The target was an LTXXQ motif family protein from Hyphomicrobiales: MTTSLDRRAQLARMEEARRQTQRQLDMIDRQITRRMTALIPQLQPRRTAYRRGKPPDPGAFLERYRANLAALSAERQPEIDALARKLARQDRAIAAFRERHGSSPSQAA

The starting binder was a nanobody, numbered sequentially along its chain: EVQLVESGGGLVKPGGSLRLSCAASGFDLSEAITAWFRQAPGKEREFVSAISRRQMIGYADSVKGRFTISRDNAKNSLYLQMNSLRAEDTAVYYCAAMDEDGNSGDDVYWGQGTLVTVSS

This is the structural model for those sequences.
Amino acid sequence: MTTSLDRRAQLARMEEARRQTQRQLDMIDRQITRRMTALIPQLQPRRTAYRRGKPPDPGAFLERYRANLAALSAERQPEIDALARKLARQDRAIAAFRERHGSSPSQAA
Amino acid sequence: EVQLVESGGGLVKPGGSLRLSCAASGFDLSEAITAWFRQAPGKEREFVSAISRRQMIGYADSVKGRFTISRDNAKNSLYLQMNSLRAEDTAVYYCAAMDEDGNSGDDVYWGQGTLVTVSS
Repeated sequence: MTTSLDRRAQLARMEEARRQTQRQLDMIDRQITRRMTALIPQLQPRRTAYRRGKPPDPGAFLERYRANLAALSAERQPEIDALARKLARQDRAIAAFRERHGSSPSQAA
Repeated sequence: EVQLVESGGGLVKPGGSLRLSCAASGFDLSEAITAWFRQAPGKEREFVSAISRRQMIGYADSVKGRFTISRDNAKNSLYLQMNSLRAEDTAVYYCAAMDEDGNSGDDVYWGQGTLVTVSS
């Protein structure tokens, strides 16, 4: 038999586990950000193409930035996908748990 | 038509602060890589900071700890808070945006720039 206090404690544990899963996703984002920051000097235009008196091509820098962000994200995509699936399961479990508390047990089909 | 309009530039003494704004129309910044670049007289345009769709933030080493990028999705605007300004920060500052999920060769949108002068 589950008391009201036990149900609140279980919900709190489920919500903490969900927050931990979200923190793991946030950590991957931070790691990608650190690697992008380290790549910035390599994205600068090379000096072998002199552009004195000509506009630089900053669009090429931004395209290289986007391509590298996509590549680094792809390296971590299996982890991101696994955590996203876990987060979705946790959200469903929390919603189902809350529904059981909000619904009379005798009303279940 | 996409437009990016920078504002907030001006003259400031070393150690001072400025906040730059970039207002976008015709393009949703919340779905974009958005960035600040700067170009000092006689130099190449250089990267300052970027923020991705999921708010992954990057800074050039020369501004880290002094500058803060942010985006207000409700106002469709990008900001750069610049603190502890130095003479070397003198430049025209440009706002840029591109679709994060776009293909090679997709448009990069640029503003016209706002001048920041740091001088005694």

All structures and binding outcomes described here were computed predictions, not measurements.

## Mutant 1: Ala96→Ile

Ala96, in the binder's CDR3 loop, only grazed target Leu62. With Ala96→Ile applied, predicted binding was reduced, and the starting design remained the current lead. The mutant could not be placed reliably on the target, perhaps because a branched side chain needed more room than this site offered.

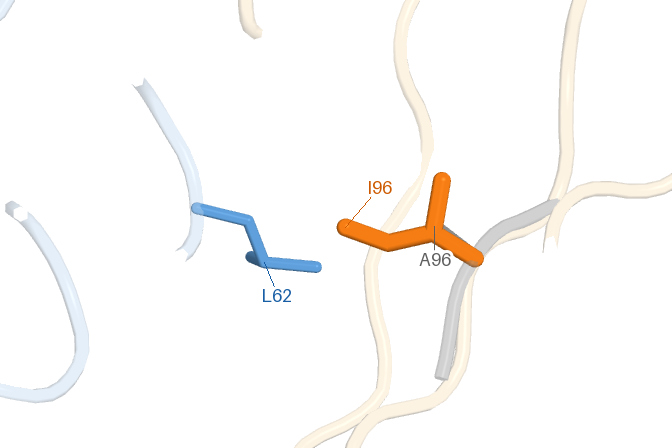
Ala96→Ile is overlaid on the earlier pose, with the old side chain in gray, the new one in orange and target Leu62 in blue. Only one of the repeated predictions is pictured each time, with dashes for its possible hydrogen bonds; the text follows the consensus of the predictions, so the two can differ.

## Mutant 2: Ser52→Lys

Binder Ser52, in CDR2, made marginal contact with target Leu69. Ser52→Lys was predicted to weaken binding and was dropped. No dependable bound structure emerged, but a long, charged side chain was plausibly a poor neighbour for a nonpolar leucine.

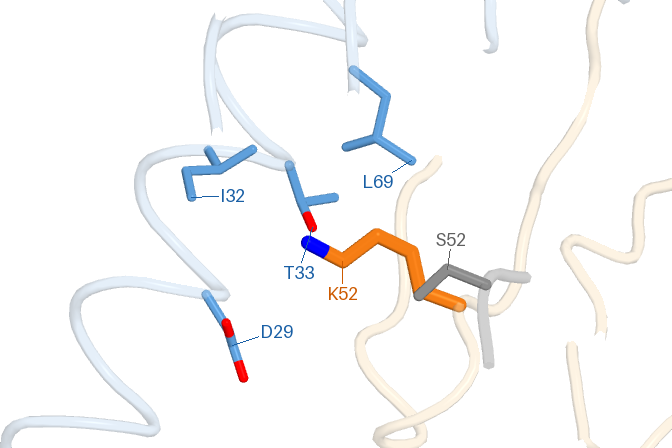
Ser52→Lys is shown with target Asp29, Ile32, Thr33 and Leu69.

## Mutant 3: Met56→Leu

Met56, in CDR2, rested against target Asp29, Ile32 and Leu69. Compared with the current lead, Met56→Leu gave far stronger predicted binding and was carried forward.

Leu56 kept the contacts with Asp29 and Ile32 but released Leu69. Elsewhere, binder Ile33 replaced binder Phe37 against target Leu62, binder Gly58 gained a backbone hydrogen bond to target Tyr65, and binder Asp106 formed a salt bridge with target Arg66. The shorter, less flexible leucine may have let the whole nanobody settle more favorably.

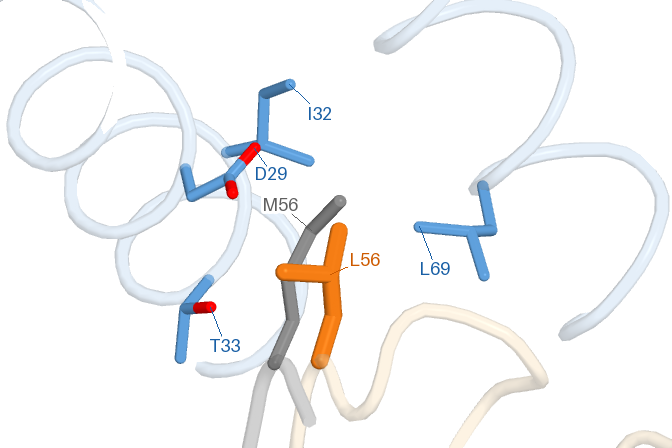
Met56→Leu is shown with target Asp29, Ile32, Thr33 and Leu69.

## Mutant 4: Met98→Trp

Met98, in CDR3, lay against target Leu62, Glu63 and Arg66. The modelled interface for Met98→Trp was far worse than that of the current lead, and methionine stayed. The mutant had no convincing bound arrangement. A rigid indole probably could not fit where a flexible chain had threaded between the partners.

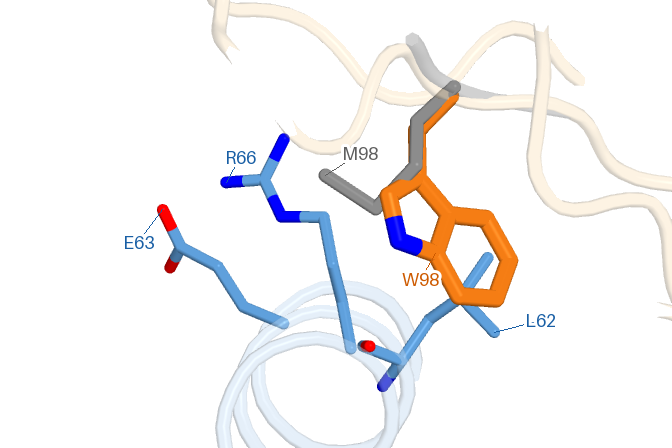
Met98→Trp is overlaid on the earlier pose beside target Leu62, Glu63 and Arg66.

## Mutant 5: Ile33→Trp

Ile33, in CDR1, nestled among target Leu62, Tyr65 and Arg66. With Ile33→Trp applied, predicted binding fell sharply, and the swap was discarded. The complex could not be modelled with confidence, which suggested that tryptophan overfilled the space against this target helix.

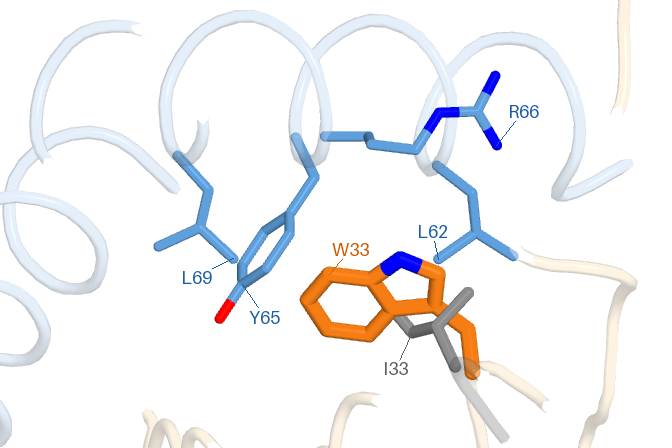
Ile33→Trp appears with target Leu62, Tyr65, Arg66 and Leu69.

## Mutant 6: Arg54→Tyr

Arg54, in CDR2, formed a salt bridge with target Asp29. Arg54→Tyr was predicted to weaken binding greatly and was not kept. No reliable placement was found. Tyrosine could offer a hydrogen bond but no positive charge, so loss of the ion pair was the likely cause.

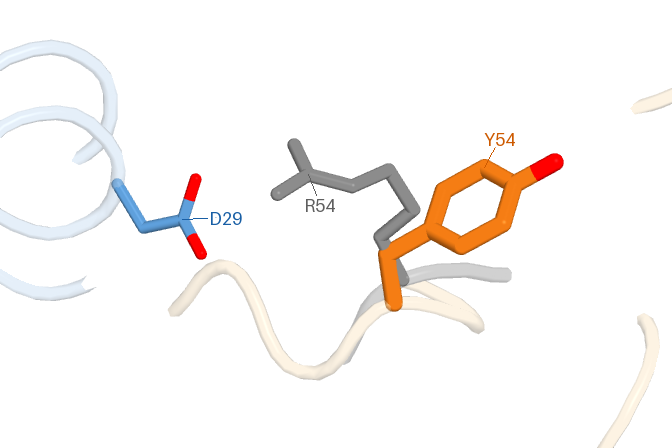
Arg54→Tyr appears with target Asp29.

## Mutant 7: Ala32→Tyr

Ala32, in CDR1, had no consistent contact with the target. Against the current lead, Ala32→Tyr gave far weaker predicted binding and was set aside.

Tyr32 made no steady contact either, so the effect was presumably indirect. Among other shifts, neighbouring Ile33 lost target Leu62, binder Gly58 lost its hydrogen bond to target Tyr65, and binder Asp106 approached the similarly charged target Glu63. The added ring may have disturbed how the loops sat.

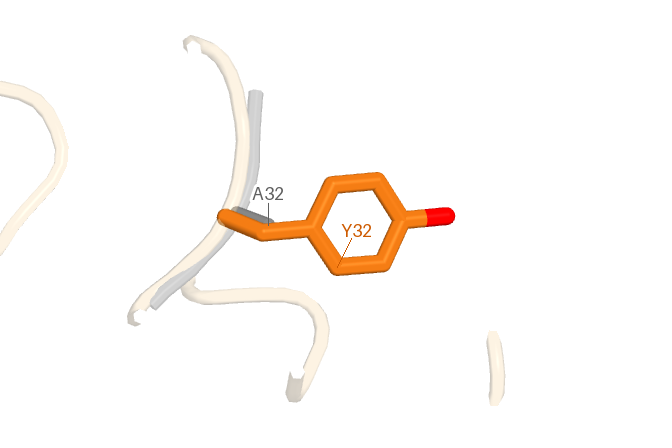
Ala32→Tyr is shown with no target residue near enough to draw.

## Mutant 8: Ile57→Tyr

Ile57, in CDR2, brushed target Thr33, Thr37 and Tyr65. The computed interface for Ile57→Tyr was about equal to that of the current lead, which was retained. Tyrosine skimmed the same residues, suggesting that its extra bulk lay mostly outside the interface.

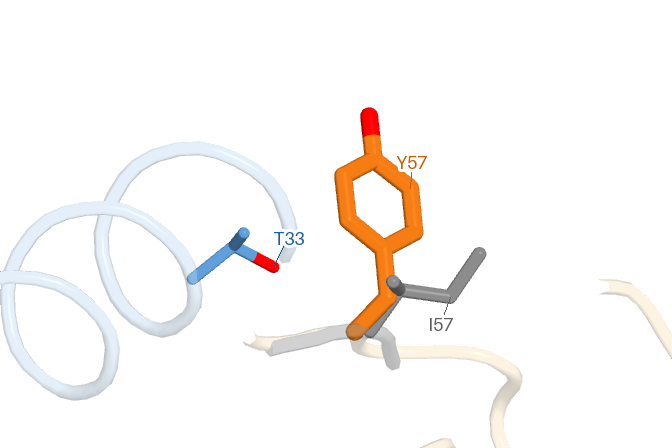
Ile57→Tyr is drawn beside target Thr33.

## Mutant 9: Ser52→Phe

Binder Ser52 sat just within reach of target Leu69. With Ser52→Phe applied, expected binding was greatly reduced, so serine stayed. The mutant yielded no trustworthy complex. Since a nonpolar ring had fared poorly as well as lysine, size seemed a better explanation than charge alone.

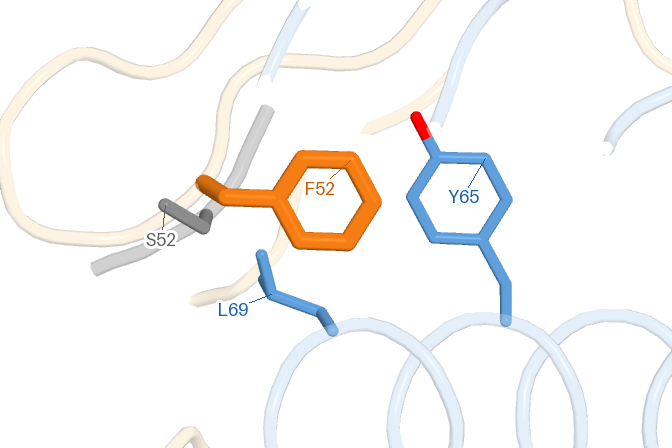
Ser52→Phe is drawn beside target Tyr65 and Leu69.

## Mutant 10: Ser52→Ile

The same serine, lightly touching target Leu69, was next replaced by an aliphatic residue. Ser52→Ile weakened predicted binding severely and was dropped. Its placement on the target was again uncertain. Taken together, the three swaps implied a need for serine's small size, its hydroxyl group, or both.

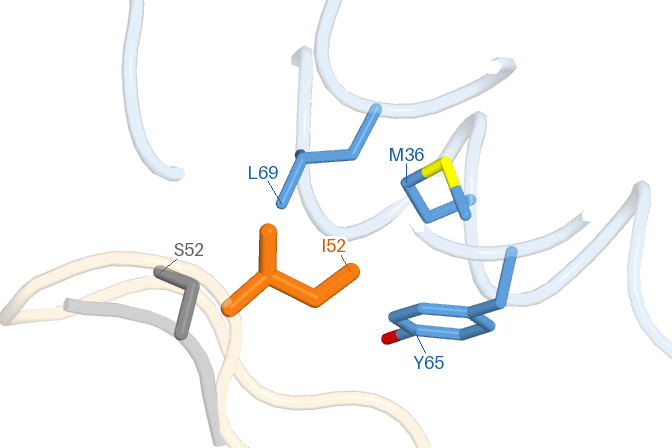
Ser52→Ile is overlaid on the earlier pose beside target Met36, Tyr65 and Leu69.

## Mutant 11: Arg54→Asp

This swap reversed the charge of binder Arg54, the partner of target Asp29. Relative to the current lead, Arg54→Asp was predicted to bind far more weakly and was discarded. No dependable complex emerged. Attraction had probably become repulsion, although the tyrosine result suggested that simply removing the positive charge was costly.

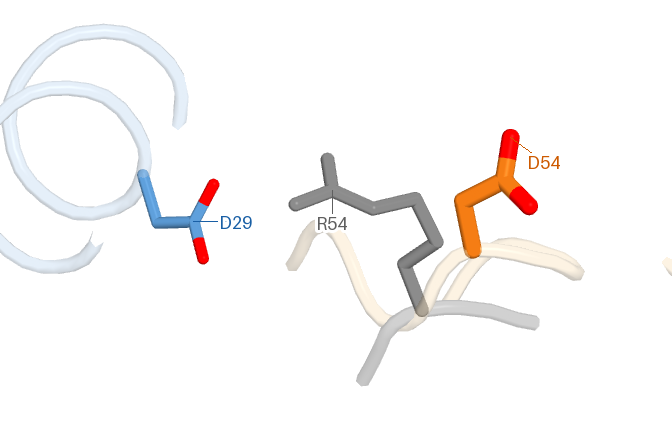
Arg54→Asp is shown with target Asp29.

## Mutant 12: Ile57→Trp

Binder Ile57 made only glancing contact with target Thr33, Thr37 and Tyr65. The modelled interface for Ile57→Trp roughly matched that of the current lead, and the swap was not adopted. Tryptophan did pack against target Thr33, but this peripheral contact apparently added little.

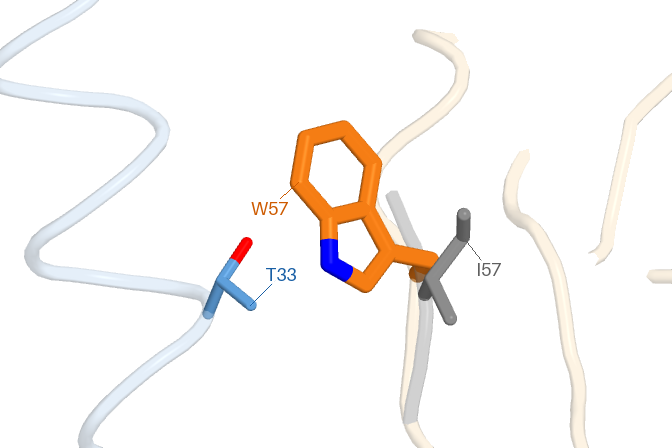
Ile57→Trp is shown with target Thr33.

## Mutant 13: Leu56→Phe

Binder Leu56 pressed against target Asp29 and Ile32. With Leu56→Phe applied, predicted binding dropped steeply, and leucine was kept.

Phe56 held both contacts and reached target Leu69, as methionine had. Despite some gains elsewhere, binder Ile33, Phe47 and Met98 lost their packing against target Leu62, Tyr65 and Arg66, respectively. The larger residue may have bought its local contact by shifting the centre of the interface.

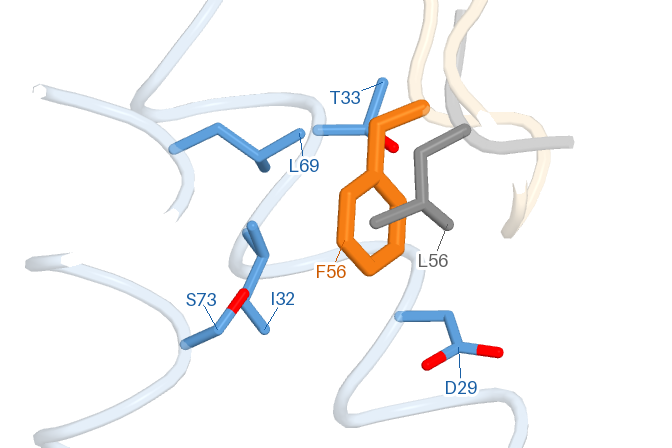
Leu56→Phe appears with target Asp29, Ile32, Thr33, Leu69 and Ser73.

## Mutant 14: Tyr59→Phe

Tyr59, in CDR2, grazed target Thr37 and Ile40. Tyr59→Phe, which removed only a hydroxyl group, was predicted to weaken binding and was not kept.

Phe59 brushed Ile40 alone, and the three contacts gained with Met56→Leu disappeared. The hydroxyl may have helped to position this stretch of the binder, including the neighbouring Gly58.

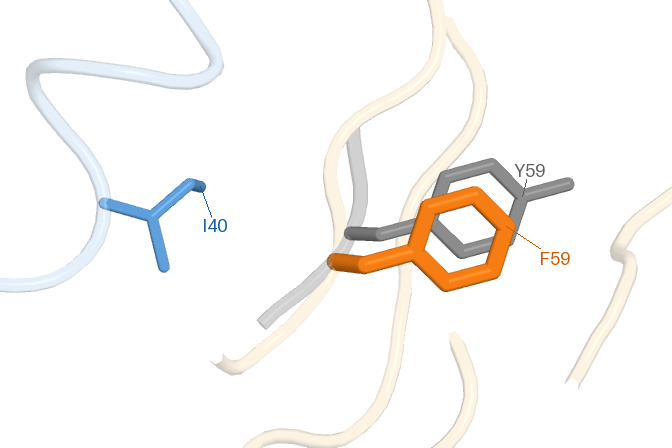
Tyr59→Phe appears with target Ile40.

## Mutant 15: Met98→Lys

Binder Met98 contacted target Leu62, Glu63 and Arg66. Compared with the current lead, Met98→Lys gave stronger predicted binding and was carried forward alongside Leu56.

Lys98 still packed against Leu62 and added a salt bridge to Glu63, although its charge lay near Arg66. The rest of CDR3 adjusted: Glu100 met target Arg66, Asp106 met target Ala60 while nearing target Asp57, and Asp99, Gly102 and Asn103 lost backbone hydrogen bonds to Arg66. A slender chain ending in a complementary charge probably outweighed those losses and the like-charge approaches.

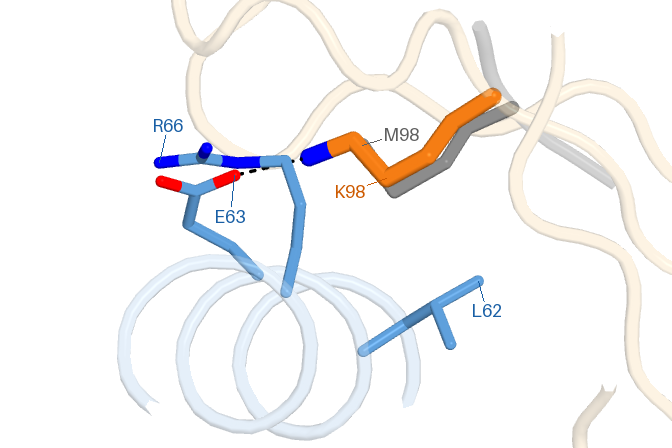
Met98→Lys is drawn with target Leu62, Glu63 and Arg66.

## Mutant 16: Ile57→Pro

Binder Ile57 now lightly touched target Thr33 and Tyr65. The computed interface for Ile57→Pro was about as good as that of the current lead, which stayed in place. Proline made the same faint contacts, while binder Glu100 left target Arg66 at no evident cost. Side-chain identity seemed to matter little at position 57.

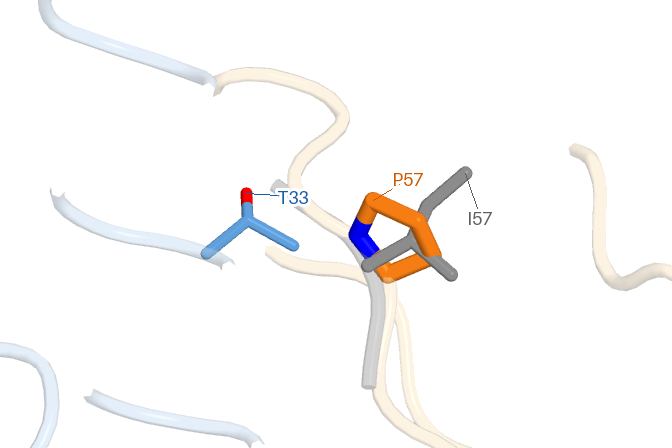
Ile57→Pro is drawn with target Thr33.

## Mutant 17: Tyr59→Ser

In the current lead, binder Tyr59 just reached target Ile40. With Tyr59→Ser applied, predicted binding was roughly maintained, and the swap was not adopted.

Ser59 skimmed target Thr37 and Ile40, and binder Glu100 again left target Arg66. Serine, unlike phenylalanine, had a hydroxyl, which perhaps mattered more than the ring. However, the two swaps were made in different leads, so the comparison was tentative.

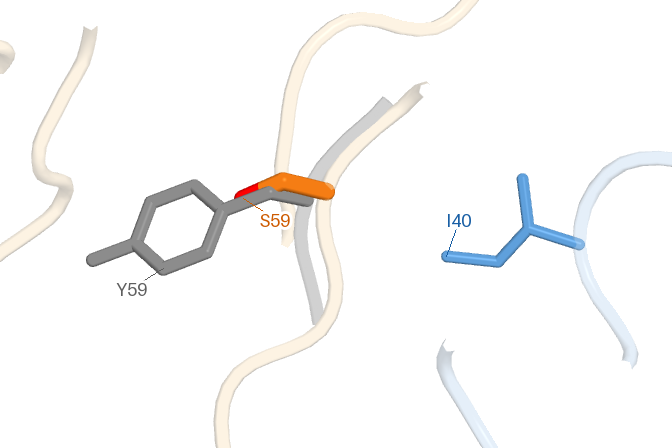
Tyr59→Ser is shown beside target Ile40.

## Mutant 18: Ile33→Leu

Binder Ile33 packed against target Leu62, Tyr65 and Arg66. Ile33→Leu was predicted to improve binding, and this mutant became the current lead.

Leu33 touched the same three residues, and binder Glu100 lost its contact with target Arg66, so the contacts did not explain the gain. Moving the branch point one carbon outward may have refined the fit without adding volume.

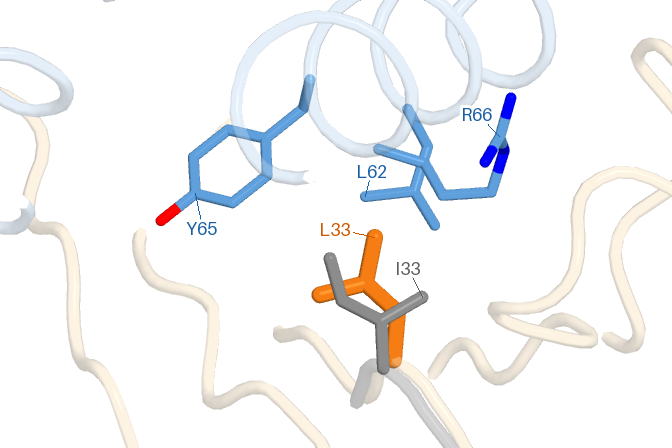
Ile33→Leu is shown beside target Leu62, Tyr65 and Arg66.

## Mutant 19: Leu33→Arg

Binder Leu33 sat among target Leu62, Tyr65 and Arg66. Against the current lead, Leu33→Arg gave far weaker predicted binding and was discarded. No credible bound structure was obtained. Arginine probably forced a long, charged group into a largely nonpolar site beside the target's own positive Arg66.

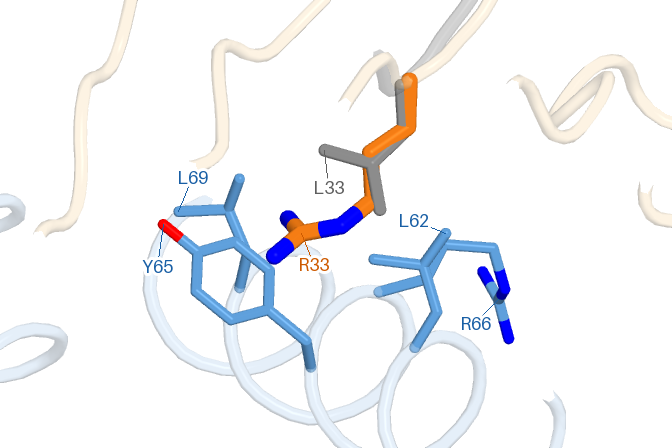
Leu33→Arg is overlaid on the earlier pose beside target Leu62, Tyr65, Arg66 and Leu69.

## What the predictions favored

The best design combined Ile33→Leu, Met56→Leu and Met98→Lys, and was predicted to bind far better than the starting nanobody.

Its sequence was: EVQLVESGGGLVKPGGSLRLSCAASGFDLSEALTAWFRQAPGKEREFVSAISRRQLIGYADSVKGRFTISRDNAKNSLYLQMNSLRAEDTAVYYCAAKDEDGNSGDDVYWGQGTLVTVSS

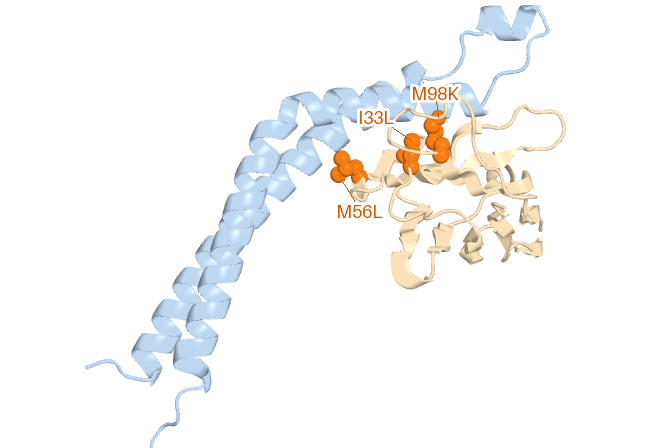
The final complex is shown with the target in pale blue, the binder in pale orange and the swapped side chains Leu33, Leu56 and Lys98 as orange spheres.

The final interface, modelled with confidence, centred on the target helix bearing Pro58, Phe61, Leu62, Tyr65 and Arg66. Binder framework residues Phe37, Arg45, Phe47 and Trp110 covered much of this surface, and binder Gly58 made a backbone hydrogen bond to target Tyr65. None of these positions was varied, so their preferences remained untested.

The predictions favored medium-sized aliphatic side chains at two binder sites: Leu33 against target Leu62, Tyr65 and Arg66, and Leu56 against target Asp29 and Ile32. They also favored positive charges opposite the target's acids, with Arg54 paired to Asp29 and Lys98 to Glu63. Binder position 57 tolerated every residue tried, whereas position 59 seemed to prefer a hydroxyl.

The changes to avoid were enlarging binder Ala32, Ser52 or Ala96, placing aromatic bulk at 33, 56 or 98, putting arginine at 33, and removing the positive charge at 54. In these models, the target rewarded closely fitted shape and well-placed charge over added size.